Q: The target is an antitoxin from Actinomycetes, or possibly one domain of it: MAVELGDAQRRLGELIERVNRDHTEIEIVSGSASAVLMSKAEYDALVETSYLLSSPANARRLMSALQSVRETATRRNDPSRAP

The starting binder is an antibody Fv, numbered sequentially along each chain: VH: QVQLVQSGAEVKKPGASVKVSCKASGYPLSSHLLSWVRQAPGQGLEWMGVIITPGLILYAQKLQGRVTMTTDTSTSTAYMELRSLRSDDTAVYYCARLSHKAMDVWGQGTTVTVSS VL: DIQMTQSPSSLSASVGDRVTITCRASEDVSSNLSWYQQKPGKAPKLLIYAASTLQTGVPSRFSGSGSGTDFTLTISSLQPEDFATYYCQQSYDLFTFGQGTKLEIK

Folding the sequences together gives this model.
Amino acid sequence: MAVELGDAQRRLGELIERVNRDHTEIEIVSGSASAVLMSKAEYDALVETSYLLSSPANARRLMSALQSVRETATRRNDPSRAP
Amino acid sequence: QVQLVQSGAEVKKPGASVKVSCKASGYPLSSHLLSWVRQAPGQGLEWMGVIITPGLILYAQKLQGRVTMTTDTSTSTAYMELRSLRSDDTAVYYCARLSHKAMDVWGQGTTVTVSS
Amino acid sequence: DIQMTQSPSSLSASVGDRVTITCRASEDVSSNLSWYQQKPGKAPKLLIYAASTLQTGVPSRFSGSGSGTDFTLTISSLQPEDFATYYCQQSYDLFTFGQGTKLEIK
């Protein structure tokens, strides 16, 4: 969702509440520049996860775990497996 | 102030299960990774697993298949359940918040005693 | 799994002494190492992370050094409240603690 700078200035309190409630990002556009508004909790989680992934060994562990989760979800959501 | 407060002591028989809770206050539980660590009497610290997201958990290989870690974001509470308990599961169980891959905030610990 | 071996297993020292505890990793962990202090009946307390970064609120007499496989925790002038067990922990491949070093004050 993109919001023009003028609107963002008027609605900043509402937009902060929205990103924290909905866990969504908002793009704020000012001419040819833009910024992303996100909750601090979501930003902090990204930073902490990036620390974990900075090690190749941990990155491999995480990727293996993610693949297992995707394969399980795909089998359960696959229409060809439904009776 | 940032705190992790755990549930009270438990006494269990072999073969039973235990579920320990860890309530976070002073920060959003979802903003950091959370780990579980245990310490048997007179022994060192043993890492058990880390909750990265509610759907993505890494467990210590020794415990894989016997442990389940979950979160309830609506109550800011994490849970660790250990099944098929044995006497050598007697320990103090800690939850700990990760920051910079180190455990910067610890719960007070929950003593779990497994005896016949 | 990466194994962490601490040395010594225990030591006694006097107030004011300089104390050095070592930790050796079985594999190169770069700077992915932290140090903890644990007093009897209490949860561990983080002292050092990223091998050498002092945690907020930890006295400056504590310092950490090393990279790769060999790491050192130093207490420059031992205080009575430093009686505790000290643990290192690698975070390069999941998490592994050393076996601990018990520091007793004479």

Where do they meet?

A: Along a mostly helical stretch of the target, from A41 to V69. Heavy-chain loops cover target A41, E48, Y51 and L52 and the hydrophobic group L62, A65 and L66. The third light-chain loop meets target S55 through N58, and R61. All structures, and all verdicts on whether binding rises, falls or holds, are computed rather than measured. Each variant is built on and compared with the reference, the best design so far.

Q: Judge the light-chain L94D variant: does binding drop?

A: Yes, it is predicted to drop sharply. Light-chain L94 lies against target R61, and its backbone hydrogen-bonds to target N58. Aspartate might seem a natural partner for arginine, but the variant has no reliable docked structure. The position probably needs a nonpolar surface against the arginine's long side chain.

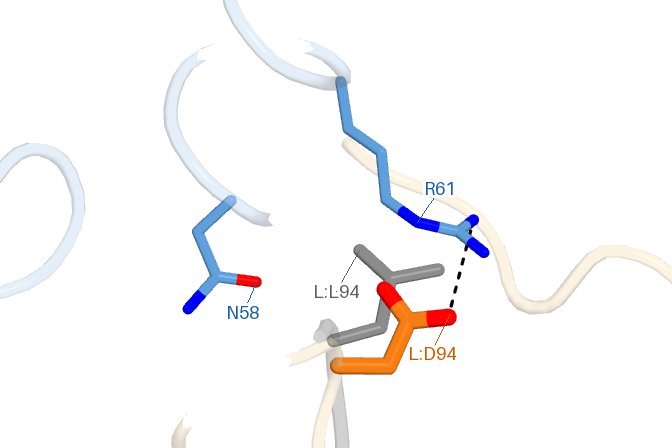
Light-chain L94D beside target N58 and R61, with the old side chain gray, the new one orange and target residues blue. Only one of the repeated predictions is pictured each time, with dashes for its possible hydrogen bonds; the text counts only contacts that most of the models share.

Q: Indicate whether light-chain Y92P/D93N raises, lowers or preserves binding.

A: It lowers predicted binding greatly, leaving the complex uncertain. Light-chain Y92 covers target S55, P56 and A57, with backbone hydrogen bonds to S55 and N58, while light-chain D93 forms a salt bridge with target R61. Proline constrains the backbone and asparagine removes the charge, so either could matter.

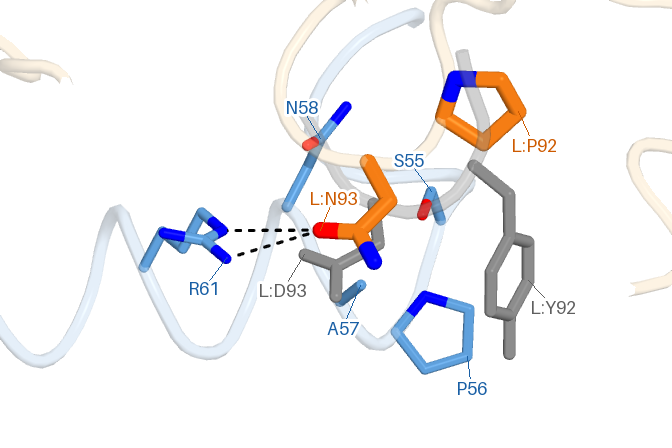
Light-chain Y92P/D93N with target S55, P56, A57, N58 and R61.

Q: Tell me whether light-chain D93N alone leaves binding better or worse.

A: Worse in the prediction, again without a dependable pose. Asparagine nearly matches aspartate in shape, which points to the lost salt bridge with target R61. The drop is smaller than before, suggesting that the proline adds harm of its own.

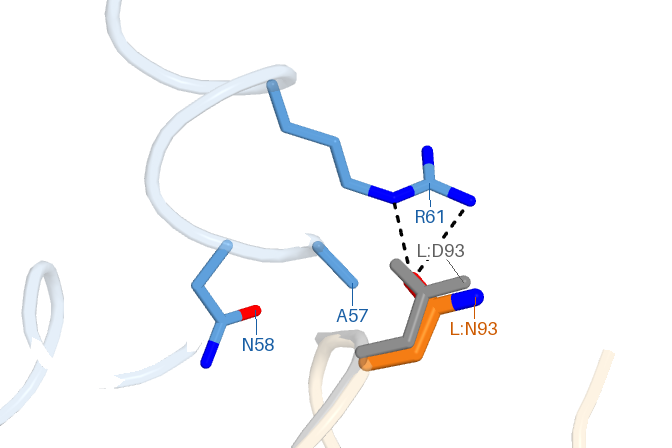
Light-chain D93N with target A57, N58 and R61.

Q: Does binding drop with heavy-chain P28L/S30A?

A: Yes, the predicted binding drops. Leucine touches target A41 as proline does, and heavy-chain position 30 only grazes target A41 and A45 either way. The contacts don't explain the loss.

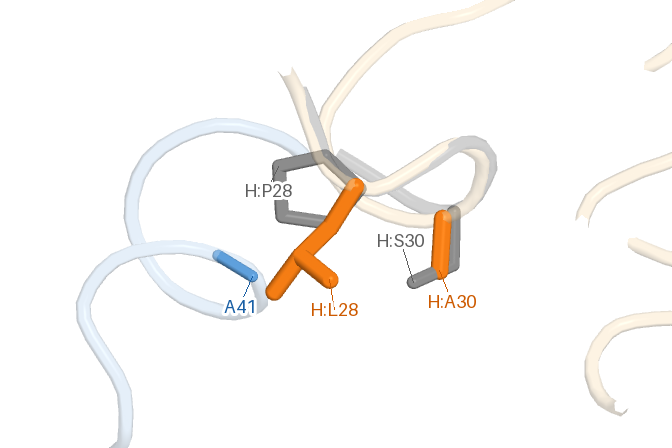
Heavy-chain P28L/S30A near target A41.

Q: Does heavy-chain S30P with light-chain Y92F/L94F/F95R raise, lower or preserve binding?

A: It is predicted to lower it severely, and no placement is convincing. The mutations alter the light-chain loop that holds target S55 through R61, and put a charge where light-chain F95 brushes hydrophobic target L52. The heavy-chain proline may also strain its loop. No single cause can be separated.

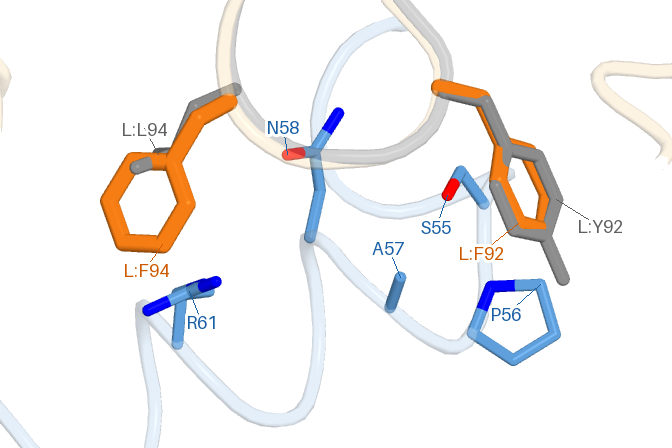
Light-chain Y92F/L94F laid onto the reference pose, with target S55, P56, A57, N58 and R61.

Q: Is heavy-chain I52M better or worse than the reference?

A: Far worse, as modelled. The isoleucine rests against target L52, whereas the methionine variant cannot be placed with confidence. Both are hydrophobic, so shape seems to matter: a long, flexible side chain may fit less well than a branched one.

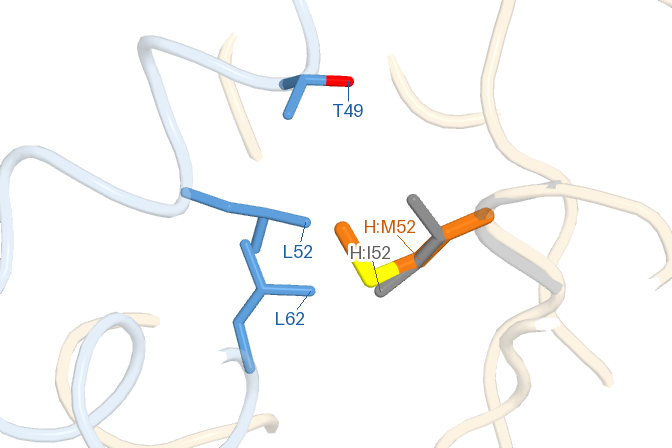
Heavy-chain I52M among target T49, L52 and L62.

Q: Judge heavy-chain S31N/L56S/L58R/S99M: does binding drop?

A: Yes, steeply in the prediction, with no trustworthy pose. Heavy-chain L56 normally covers target L62, A65 and L66, a job serine is poorly suited to, and heavy-chain L58R puts a positive charge near target R61. The other mutations lie by target A41 and E48, and any could contribute.

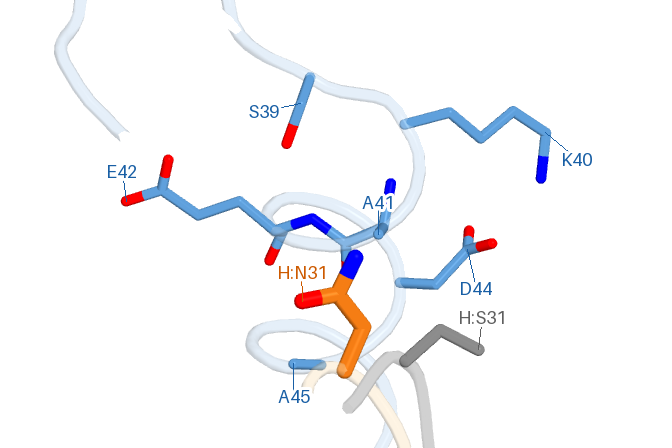
Heavy-chain S31N laid onto the reference pose, near target A41, D44 and A45.

Q: Indicate what heavy-chain I52V/H100R does to binding.

A: It raises predicted binding, and this becomes the reference. Valine meets target L62 where isoleucine met target L52, and heavy-chain L58 now reaches L62 too. Arginine keeps histidine's contacts with target Y51 and its backbone hydrogen bond to target E48. Better hydrophobic fit or a positive charge near E48 might help, but neither mutation is tested alone.

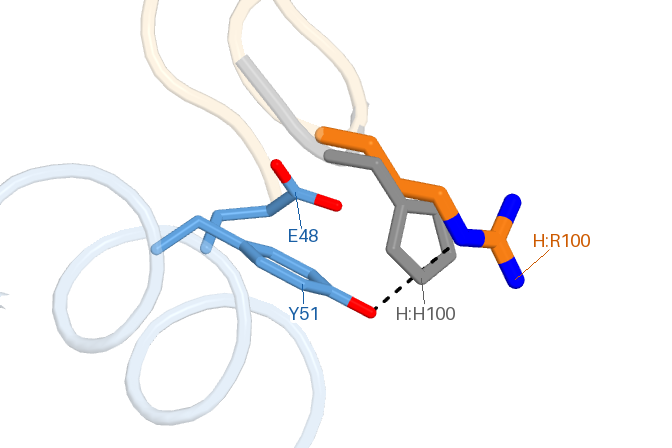
Heavy-chain H100R with target E48 and Y51.

Q: Tell me whether heavy-chain L58F with light-chain D93I is better or worse.

A: Much worse, by prediction. Isoleucine still touches target A57 but cannot form the salt bridge to R61. Phenylalanine adds contact with target L52, as does light-chain F95, yet heavy-chain V52, L56 and K101 lose their contacts with target L62, A65 and S54, respectively. The ring may crowd its neighbors, though removing the aspartate's charge is already known to be costly in these models.

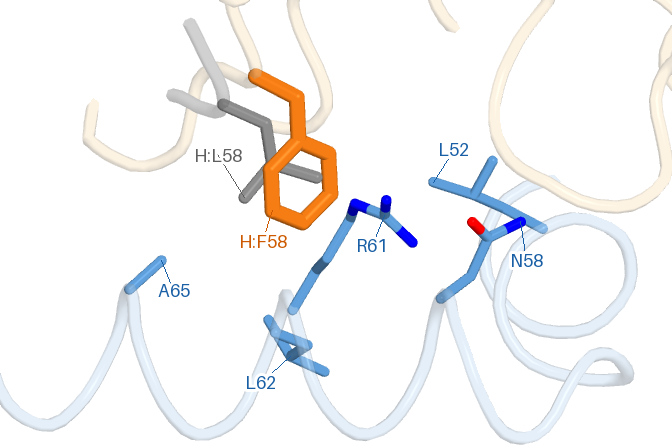
Heavy-chain L58F with target L52, R61, L62 and A65.

Q: Does binding drop with heavy-chain S31L/V52I?

A: Yes, the computed drop is large and the pose unresolved. Heavy-chain S31 sits against target A41, with a hydrogen bond between its backbone and that of target A45. Leucine may be too bulky for so close an approach. Restoring isoleucine may also undo the fit against target L62.

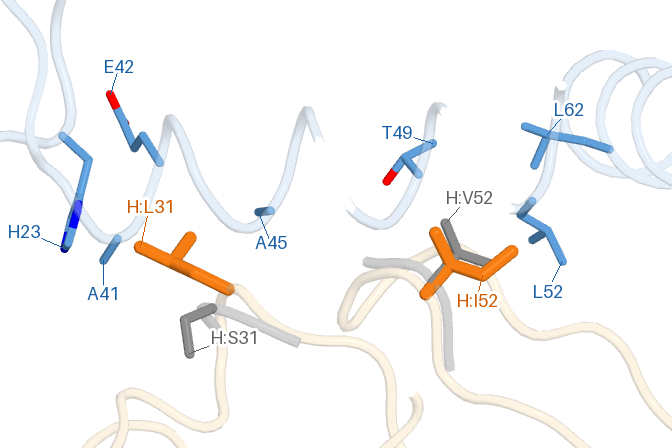
Heavy-chain S31L/V52I with target A41, A45, L52 and L62.

Q: Does heavy-chain S31V/S99N/K101W with light-chain D93N raise, lower or preserve binding?

A: It lowers predicted binding heavily, and the docking is unreliable. Tryptophan is far bulkier than heavy-chain K101, which hydrogen-bonds to target S54 and the backbone of Y51. The variant also changes side chains by target A41 and E48 and gives up the salt bridge to R61, so blame cannot be assigned.

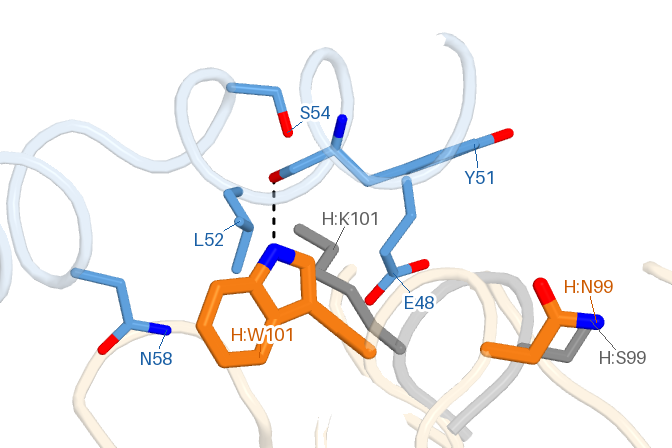
Heavy-chain K101W/S99N with target E48, Y51, L52 and S54.

Q: Is heavy-chain S31N/L58I better or worse?

A: Far worse in the model. Asparagine keeps serine's contacts and adds a hydrogen bond to target D44, while isoleucine touches target R61 and L62 as leucine does. The contacts offer no explanation, and show that an extra hydrogen bond need not mean a better design.

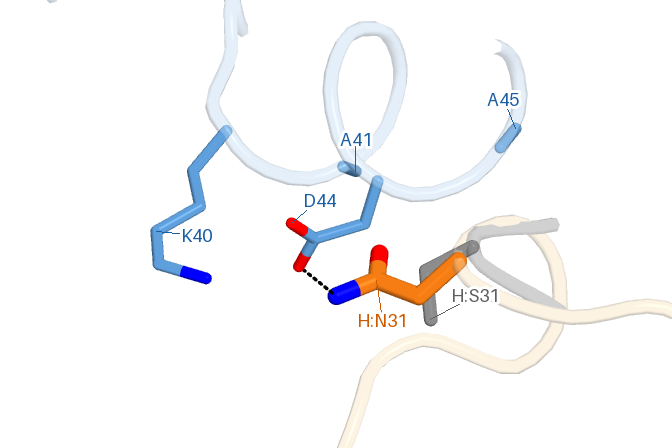
Heavy-chain S31N with target A41, D44 and A45.

Q: Judge light-chain L94Y: does binding drop?

A: No, it is predicted to climb, making this the reference. Tyrosine keeps the backbone hydrogen bond to target N58 and the contact with R61, and neighboring light-chain F95 now settles against target L52. An aromatic face suits arginine, and a small adjustment of the loop may also help.

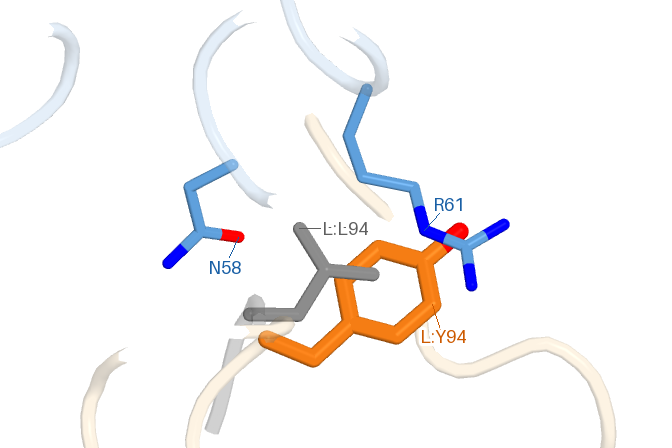
Light-chain L94Y with target N58 and R61.

Q: Indicate whether heavy-chain G55I raises, lowers or preserves binding.

A: It preserves predicted binding, so the reference stands. Isoleucine, like glycine, only skims target V69, and the added bulk apparently finds little to bury.

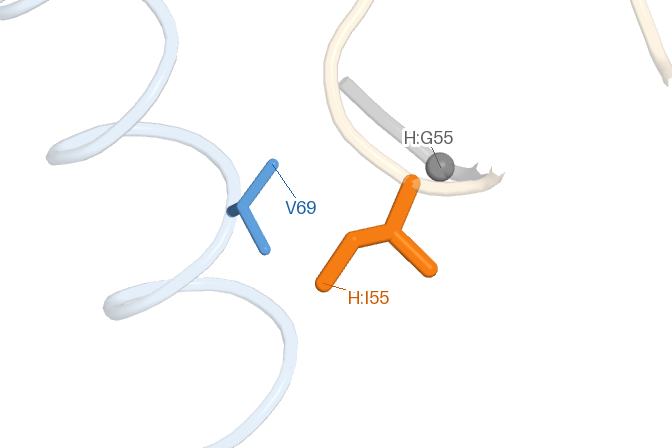
Heavy-chain G55I near target V69.

Q: Tell me whether heavy-chain L33F/G55I/K101N with light-chain N32F is better or worse.

A: Better, as computed, and all these mutations enter the reference. Heavy-chain F33 adds target T49 to leucine's contacts with E48 and L52. Light-chain F32 covers target S54 and S55, where asparagine had no lasting contact. Heavy-chain N101 loses lysine's hydrogen bond to target S54 but keeps its hold on Y51, and heavy-chain S99 gains a hydrogen bond to target E48. The rings plausibly fill spare space, though the gain belongs to the combination; heavy-chain I55 remains peripheral.

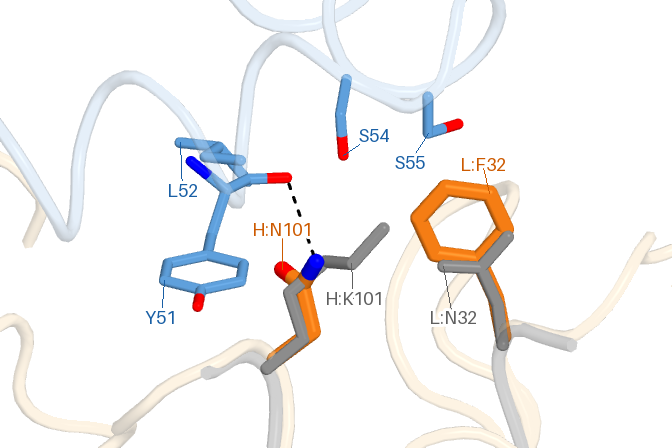
Heavy-chain K101N and light-chain N32F with target Y51, L52, S54 and S55.

Q: Does binding drop with heavy-chain S30A/S31D?

A: Yes, the prediction falls. Aspartate lands close to target D44, where like charges probably repel. The backbone hydrogen bond to target A45 disappears, and heavy-chain P28 leaves target A41. The alanine makes little contact, but its share is not isolated.

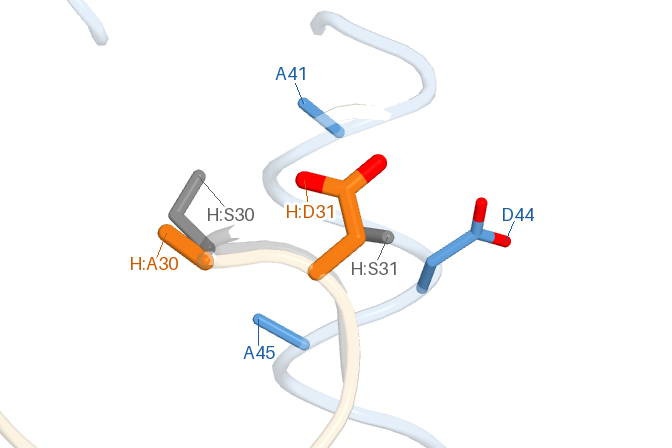
Heavy-chain S31D/S30A with target A41, D44 and A45.

Q: Does light-chain Y94L raise, lower or preserve binding?

A: It preserves it in the prediction, and the reference keeps tyrosine. Both residues lie against target R61 and make the backbone hydrogen bond to N58. Tyrosine's earlier advantage thus seems to depend on the surrounding residues.

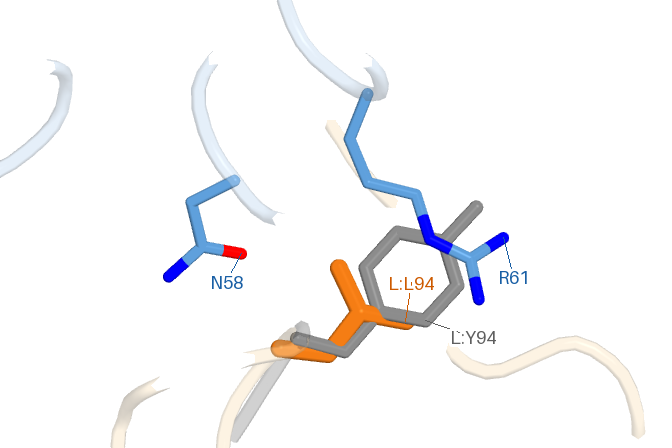
Light-chain Y94L with target N58 and R61.

Q: Is heavy-chain V52L with light-chain S91H better or worse?

A: Neither; predicted binding looks about equal, and the reference is unchanged. Valine by now touches target L52 and L62, while leucine keeps only L52. Histidine retains the hydrogen bond to target N58, which comes from the backbone. Heavy-chain S99 loses its bond to target E48 without evident net cost.

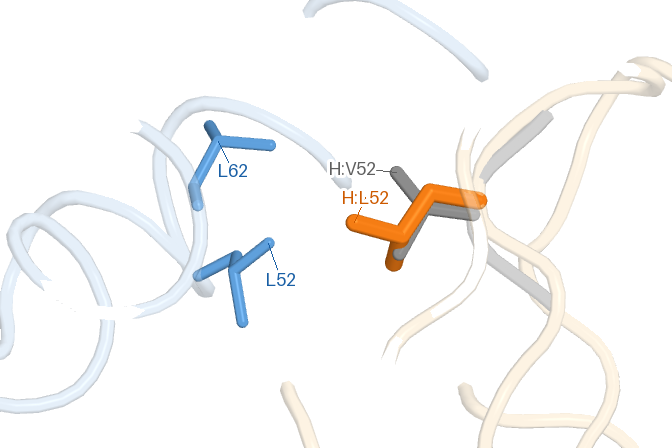
Heavy-chain V52L with target L52 and L62.

Q: Which design is best overall?

A: The one carrying heavy-chain L33F/I52V/G55I/H100R/K101N and light-chain N32F/L94Y. It is predicted to bind far better than the start, with a confidently modelled interface.

Its sequence is: VH: QVQLVQSGAEVKKPGASVKVSCKASGYPLSSHFLSWVRQAPGQGLEWMGVIVTPILILYAQKLQGRVTMTTDTSTSTAYMELRSLRSDDTAVYYCARLSRNAMDVWGQGTTVTVSS VL: DIQMTQSPSSLSASVGDRVTITCRASEDVSSFLSWYQQKPGKAPKLLIYAASTLQTGVPSRFSGSGSGTDFTLTISSLQPEDFATYYCQQSYDYFTFGQGTKLEIK

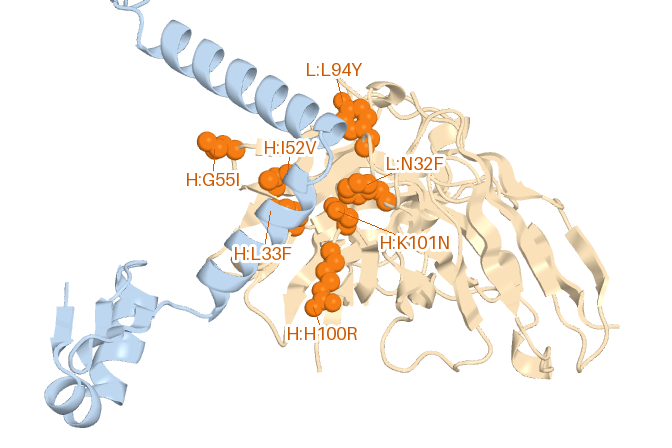
The final complex, with the target pale blue, the binder pale orange and side chains that differ from the start as orange spheres.

Q: What does this target want from a binder?

A: The predictions favor hydrophobic cover for target L52, L62, A65 and L66, from valine or leucine at heavy-chain 52 and leucines at heavy-chain 56 and 58. Target R61 is best served by aspartate at light-chain 93 beside tyrosine or leucine at 94, with the backbone of that loop, including light-chain Y92, hydrogen-bonding to target N58.

Around target E48 through S55, they favor phenylalanines at heavy-chain 33 and light-chain 32, with heavy-chain R100 and N101 against target Y51, although these are supported only in combinations. Small heavy-chain S31 is worth keeping by target A41 and A45, since every variant replacing it fares worse, always alongside other mutations.

They argue against neutralizing light-chain D93, aspartate at light-chain 94, methionine at heavy-chain 52 and, less firmly, proline at light-chain 92 or a negative charge beside target D44.